Client: The target is a biotin/lipoyl-containing protein from an unclassified Thalassospira.

Target sequence: MNQRGGTYNVNMPNFGNLGTYSVVEIFVQPGQVVAVEQPLLTVEANKTSSEVSAPVQGVVGTIMVSVGDEVYSGACVMTINT

Starting minibinder: SSVRAVVKSEEEFRRLLEEQGLSPEDIEELIRHYREARREAEERGEDPNNIRVHIWVAPPVPGVPAAASPRPYSVNIGGRNYYRNLQ

Here is the predicted structure of the unmutated complex.
Amino acid sequence: MNQRGGTYNVNMPNFGNLGTYSVVEIFVQPGQVVAVEQPLLTVEANKTSSEVSAPVQGVVGTIMVSVGDEVYSGACVMTINT
Amino acid sequence: SSVRAVVKSEEEFRRLLEEQGLSPEDIEELIRHYREARREAEERGEDPNNIRVHIWVAPPVPGVPAAASPRPYSVNIGGRNYYRNLQ
Repeated sequence: MNQRGGTYNVNMPNFGNLGTYSVVEIFVQPGQVVAVEQPLLTVEANKTSSEVSAPVQGVVGTIMVSVGDEVYSGACVMTINT
Repeated sequence: SSVRAVVKSEEEFRRLLEEQGLSPEDIEELIRHYREARREAEERGEDPNNIRVHIWVAPPVPGVPAAASPRPYSVNIGGRNYYRNLQ
């Protein structure tokens, strides 16, 4: 049975704002096992909050952002080790 | 699905956790953390009846008894994250 480990980059989705989003909540921490669709972090722009959820199951690796950071759509916000 | 709320009381928080299907043991542990969050808010001069919470509980696995496989969860209470990994 072939097993392949990998690192999945969780990128900031395009929620429709052309500017930046502020990170307002990080809902997980490194080493935590996450399921598909599990909430990872919340961002805010123009007083509207948006949630970034896990695209795959795995173990949270590095979190590249902190609460208060500004991020663009497409930026890598964390990794998930599969 | 996740639930976000600003909870006014321990009873309200307990009800939200019960609605998500957490075990009594997990609920009591999270209630202890909620009590700490209230104390910390008071120490900072903040309203302890205004604690933000964010609750996610993994869906139950069909055919697996709940007692045999505690459900993974992630719960943020007042900015601190508490969780159970998949076992």

Consultant: All the structures and binding outcomes discussed here are computed predictions, not measurements.

Client: The first round makes H54R and Y83Q in the binder. What is the consequence for binding?

Consultant: Reduced binding is predicted. In the starting design, our reference, strand residue H54 hydrogen-bonds to target E25 and packs against it and target F27. Y83, on another strand, rests against target Q29 and Q32. The variant has no reliable pose, and either substitution could be responsible.

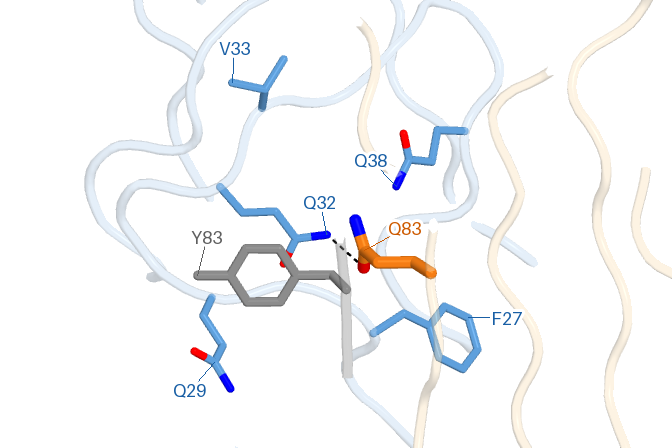
Y83Q near target Q29 and Q32, with the old side chain gray, the new one orange and target residues blue. Each close-up shows one of several predicted models, with close polar atoms joined by dashes; a bond that most other predictions lack is treated as absent in the text.

Client: Would H54Y with W56Y bind more weakly or more strongly than the reference?

Consultant: Much more weakly, the prediction says. W56 shares a strand with H54 and covers target F27, A35, Q38 and P39. Tyrosine shrinks that ring system and adds a polar hydroxyl, while enlarging position 54. No convincing complex emerges to show which change matters.

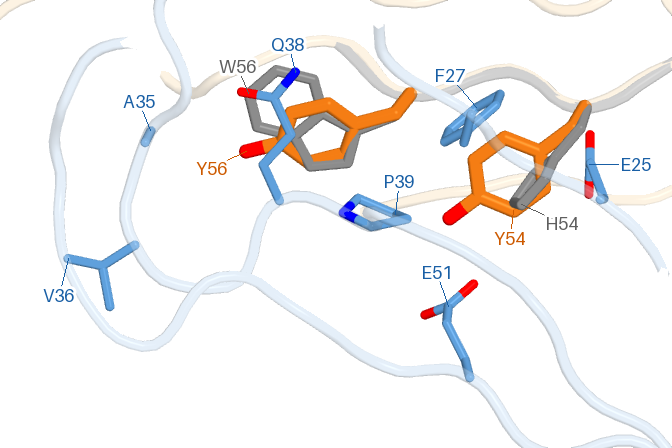
H54Y and W56Y laid onto the reference pose, near target E25, F27, Q38 and P39.

Client: Is binding lower or higher after R4K and N85G?

Consultant: Lower, as modelled. R4, on the binder's first strand, forms a salt bridge with target E51 and a hydrogen bond with target T42. Loop residue N85 packs on target Q32 and V33 and hydrogen-bonds to the V33 backbone. Lysine keeps the charge with fewer hydrogen-bonding options, and glycine removes a side chain altogether. Either could hurt, and the variant's placement is uncertain.

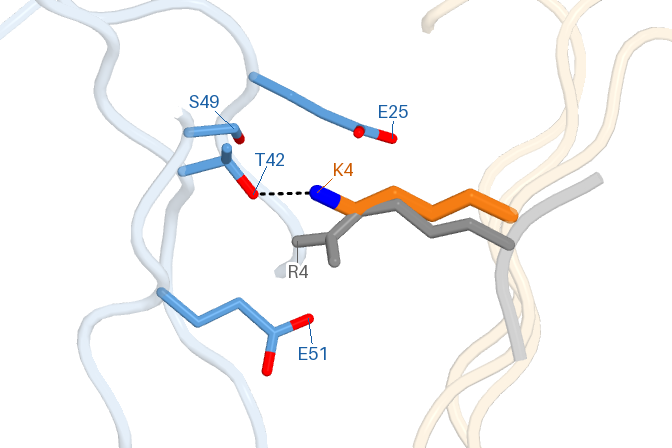
R4K near target T42 and E51.

Client: Should L86F be considered a downgrade?

Consultant: No, it is predicted to be essentially a lateral move. Loop residue L86 only grazes target V33 and Q57, whereas phenylalanine packs against target V33 and A35. The extra nonpolar contact brings no evident benefit, so leucine stays.

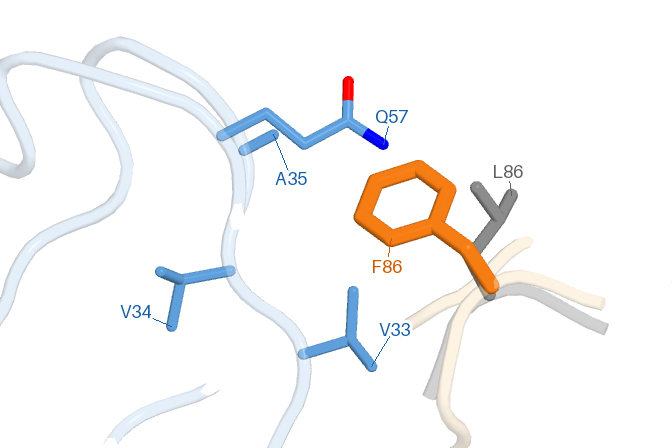
L86F beside target V33, A35 and Q57.

Client: Does H54R alone bind less or more avidly than the reference?

Consultant: Less avidly, by prediction, and without a dependable pose. Arginine might seem a natural partner for target E25, but histidine also packs on target F27, and a long, charged side chain may suit that spot poorly. H54R is thus a setback even without Y83Q.

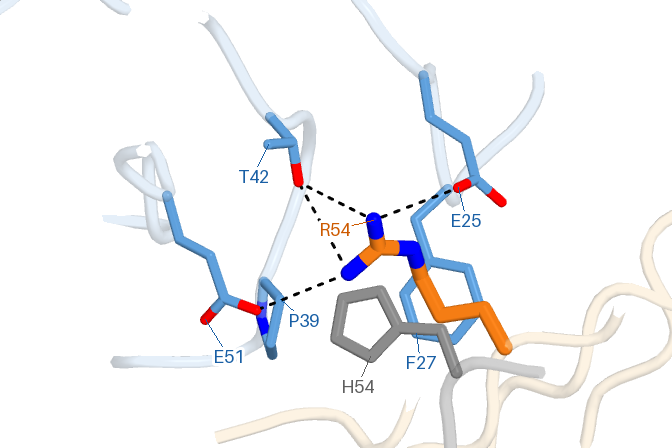
H54R near target E25, F27 and E51.

Client: How would you summarise the effect of N85W?

Consultant: Greatly reduced binding in the model, which finds no settled arrangement. Asparagine fits against target Q32 and V33 while bonding to the backbone there. Tryptophan is probably too bulky to reproduce that close polar fit.

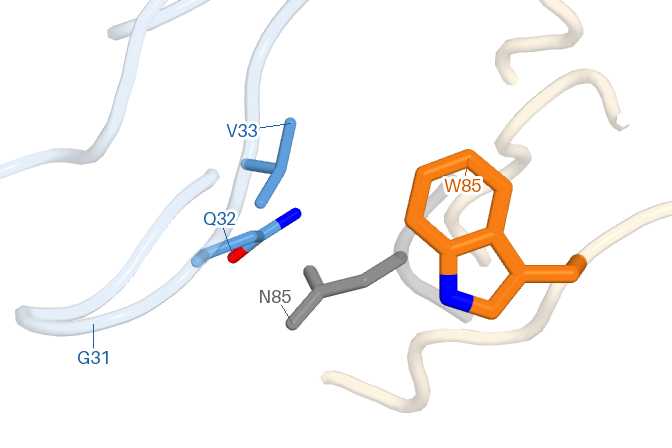
N85W laid onto the reference pose, beside target G31, Q32 and V33.

Client: Would N76T bind more weakly or more strongly?

Consultant: More strongly, most likely, according to the prediction. Strand residue N76 packs on target F27, while threonine only brushes target E25, I26 and F27. The gains appear elsewhere: binder N81 hydrogen-bonds to target Q29, and binder L86 packs on target A35. Threonine's branched side chain favors strands, so it may help position the binding face. The N76T design becomes the reference.

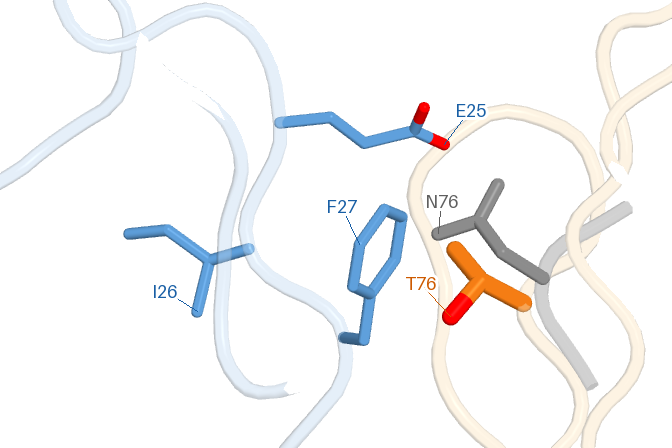
N76T beside target E25, I26 and F27.

Client: Is binding lower or higher after Y83L?

Consultant: Far lower in the prediction, with no trustworthy pose. Tyrosine offers a broad, flat face to target Q29 and Q32. Leucine is hydrophobic but shorter and branched, and presumably cannot lie against those glutamine side chains in the same way.

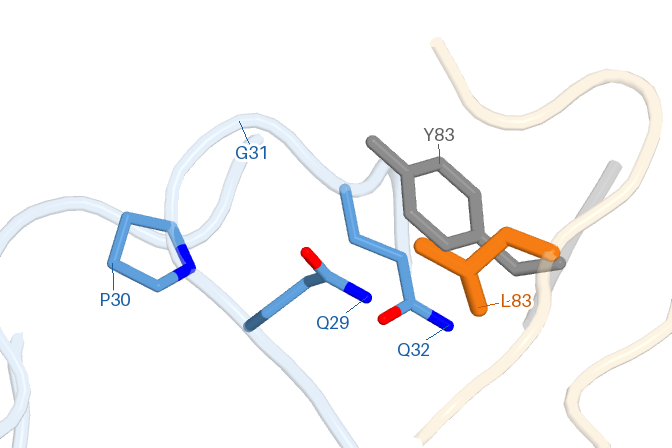
Y83L laid onto the reference pose, near target Q29 and Q32.

Client: Does R52W count as a downgrade?

Consultant: Yes, a large predicted downgrade. Strand residue R52 packs against target E25, placing a positive charge near an acidic side chain. Tryptophan removes that charge and adds rigid bulk, either of which might explain why no clear binding mode remains.

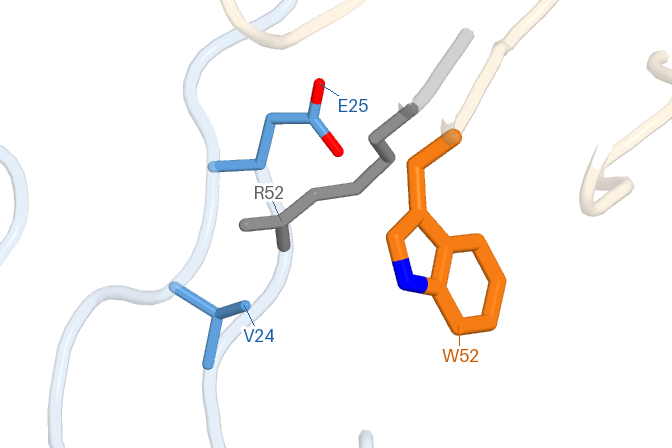
R52W near target V24 and E25.

Client: Does R52K with N81D bind less or more avidly?

Consultant: Far less avidly, as computed, and the pose is unresolved. Lysine preserves the charge near target E25. In the reference, strand residue N81 packs on target F27, hydrogen-bonds to its backbone, and bonds to target Q29 through both side chain and backbone. Aspartate lacks the amide's hydrogen donor and adds negative charge. That makes it a plausible culprit, but the two substitutions cannot be separated here.

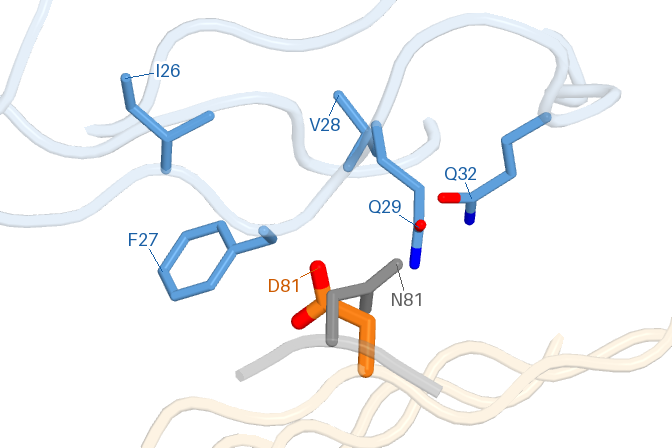
N81D near target F27, V28 and Q29.

Client: What does H54Y do to binding on its own?

Consultant: It sharply reduces predicted binding. In the current reference, H54 packs against target F27 and P39. Tyrosine's longer, rigid side chain may not fit there, although the variant gives no firm pose in which to check.

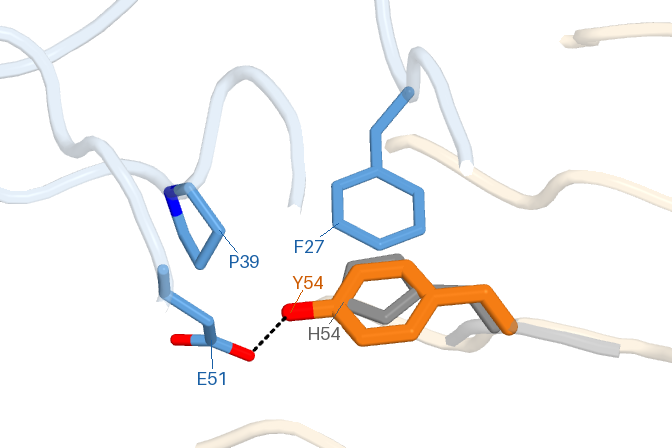
H54Y near target F27, P39 and E51.

Client: Would N81M be weaker or stronger than the reference?

Consultant: Weaker, on the computed evidence. Methionine packs along target F27, V28 and Q29 but loses asparagine's hydrogen bonds. Binder S2 and Y83 gain hydrogen bonds to target E51 and Q29 respectively, while binder R4 loses a salt bridge that the reference makes with target E25. Nonpolar packing at 81 seems a poor replacement for the amide's bonding.

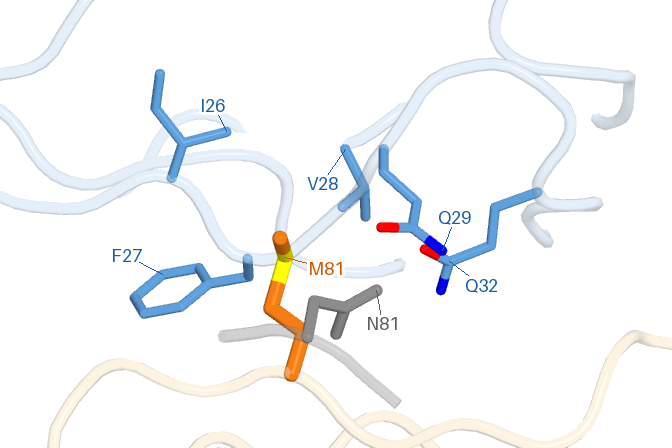
N81M alongside target F27, V28 and Q29.

Client: Is binding lower or higher after Y83N?

Consultant: Lower, the model indicates. Where tyrosine lies against target Q29 and Q32, asparagine scarcely reaches Q32. Binder S2 and H54 gain hydrogen bonds to target E51, but the binder loses R4's salt bridge to target E25, W56's packing on target A35 and S74's hydrogen bond to target Q32. The ring may help seat the whole interface.

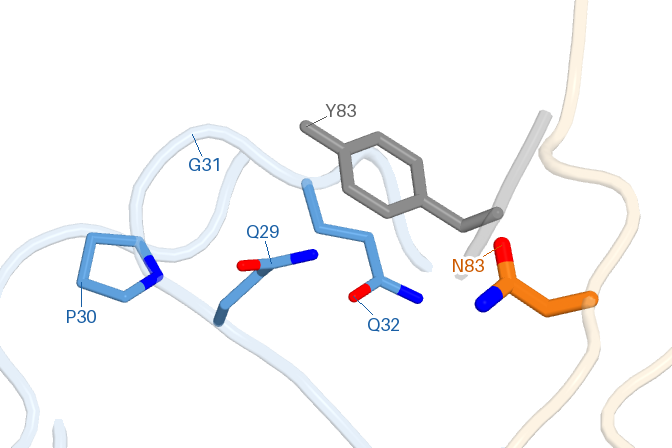
Y83N near target Q29 and Q32.

Client: Should Y82D with Y83K be considered a downgrade?

Consultant: Yes, a severe one is predicted, with no credible docking. Y82 makes only glancing contact with target Q29, while Y83 supplies the packing on target Q29 and Q32. Losing the ring at 83 fits the earlier results, though aspartate, a poor strand former, could also contribute at 82.

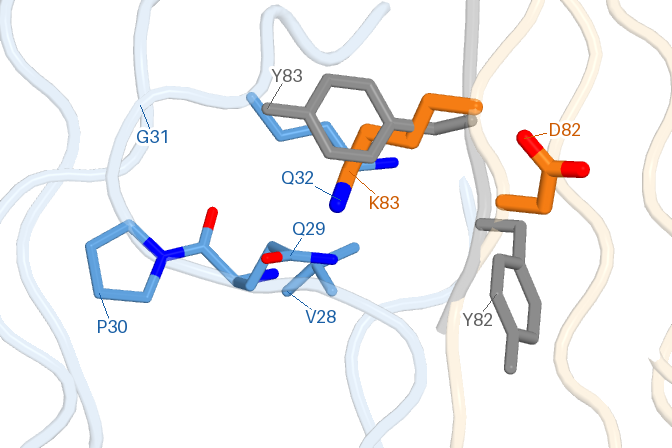
Y82D and Y83K laid onto the reference pose, near target Q29, P30 and Q32.

Client: Does A58P bind less or more avidly?

Consultant: More avidly, by prediction. Neither alanine nor proline at this loop position keeps contact with the target. Elsewhere, binder N85 gains packing on target Q32 and a hydrogen bond to the target G31 backbone, while binder R4 loses its salt bridge to target E25 and binder L86 its packing on target Q57. Proline may stiffen the loop helpfully, but the contacts do not establish the cause. A58P joins N76T in the reference.

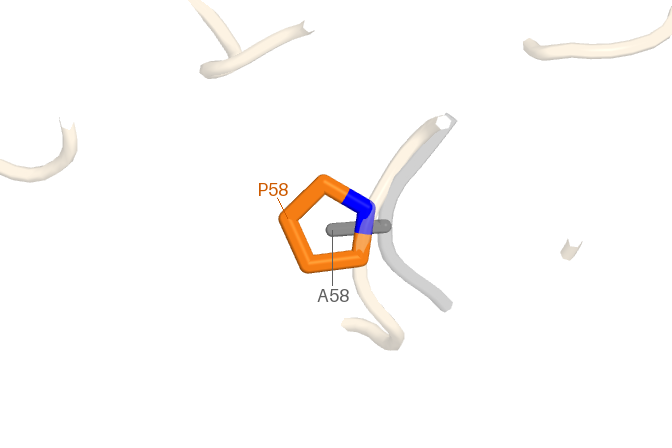
A58P, with no target residue close enough to be drawn.

Client: What is the binding consequence of H54M with W56F?

Consultant: Enhanced binding is predicted. Methionine keeps histidine's packing on target F27 and P39. Phenylalanine gives up tryptophan's hydrogen bond to target Q38, but still packs on target Q38 and P39 and adds A35. Binder T76 now packs on target F27 too. A flexible nonpolar chain beside a compact ring may fit this largely hydrophobic patch better, though neither substitution can be credited alone. Both are kept.

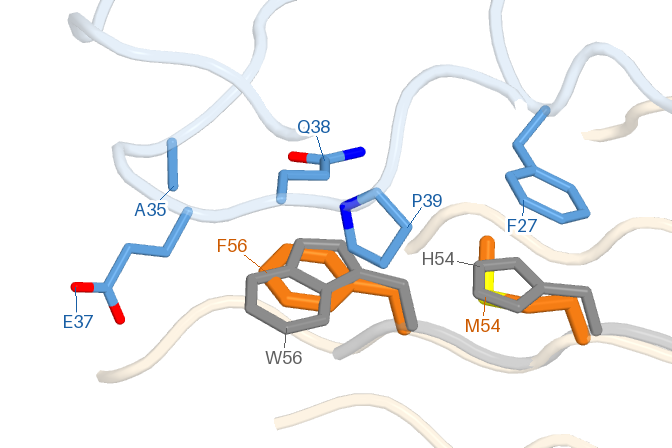
H54M and W56F against target F27, A35, Q38 and P39.

Client: Which design is best overall?

Consultant: The one carrying H54M, W56F, A58P and N76T. Its interface is modelled with confidence, and it is predicted to bind far better than the starting design.

Final sequence: SSVRAVVKSEEEFRRLLEEQGLSPEDIEELIRHYREARREAEERGEDPNNIRVMIFVPPPVPGVPAAASPRPYSVTIGGRNYYRNLQ

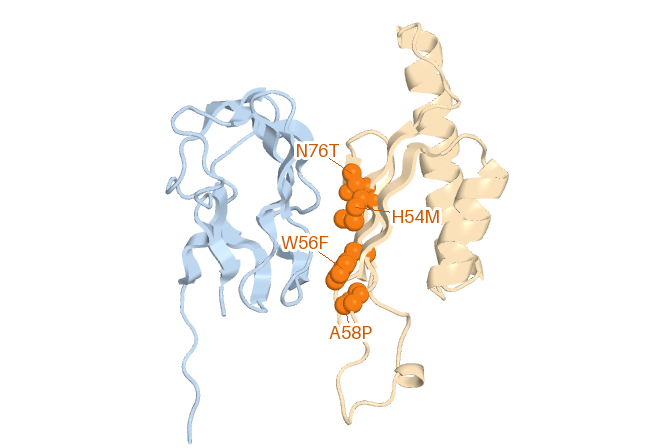
The final complex, with the target pale blue, the binder pale orange and side chains that differ from the start as orange spheres.

Client: What does this target want from a binder?

Consultant: The predictions favor nonpolar packing over target F27, A35 and P39, bordered by well-placed hydrogen bonds. Binder M54 and F56 cover that patch as a pair, with the small, strand-favoring T76 also against target F27.

Along the target's stretch from F27 to V33, they favor binder S74 and N81 bonding to the F27 backbone, and to Q32 and Q29 respectively. They also favor tyrosine at binder 83 against target Q29 and Q32, and asparagine at binder 85 reaching the target G31 and V33 backbone. Binder R4 keeps its salt bridge to target E51, R52 is best retained, and proline at 58 appears to help indirectly.

In the binder, the predictions argue against arginine or tyrosine at 54, tryptophan at 52 or 85, methionine at 81, and leucine or asparagine at 83. Extra contact alone is not enough: a larger side chain at 86 touches more of the target without improving predicted binding.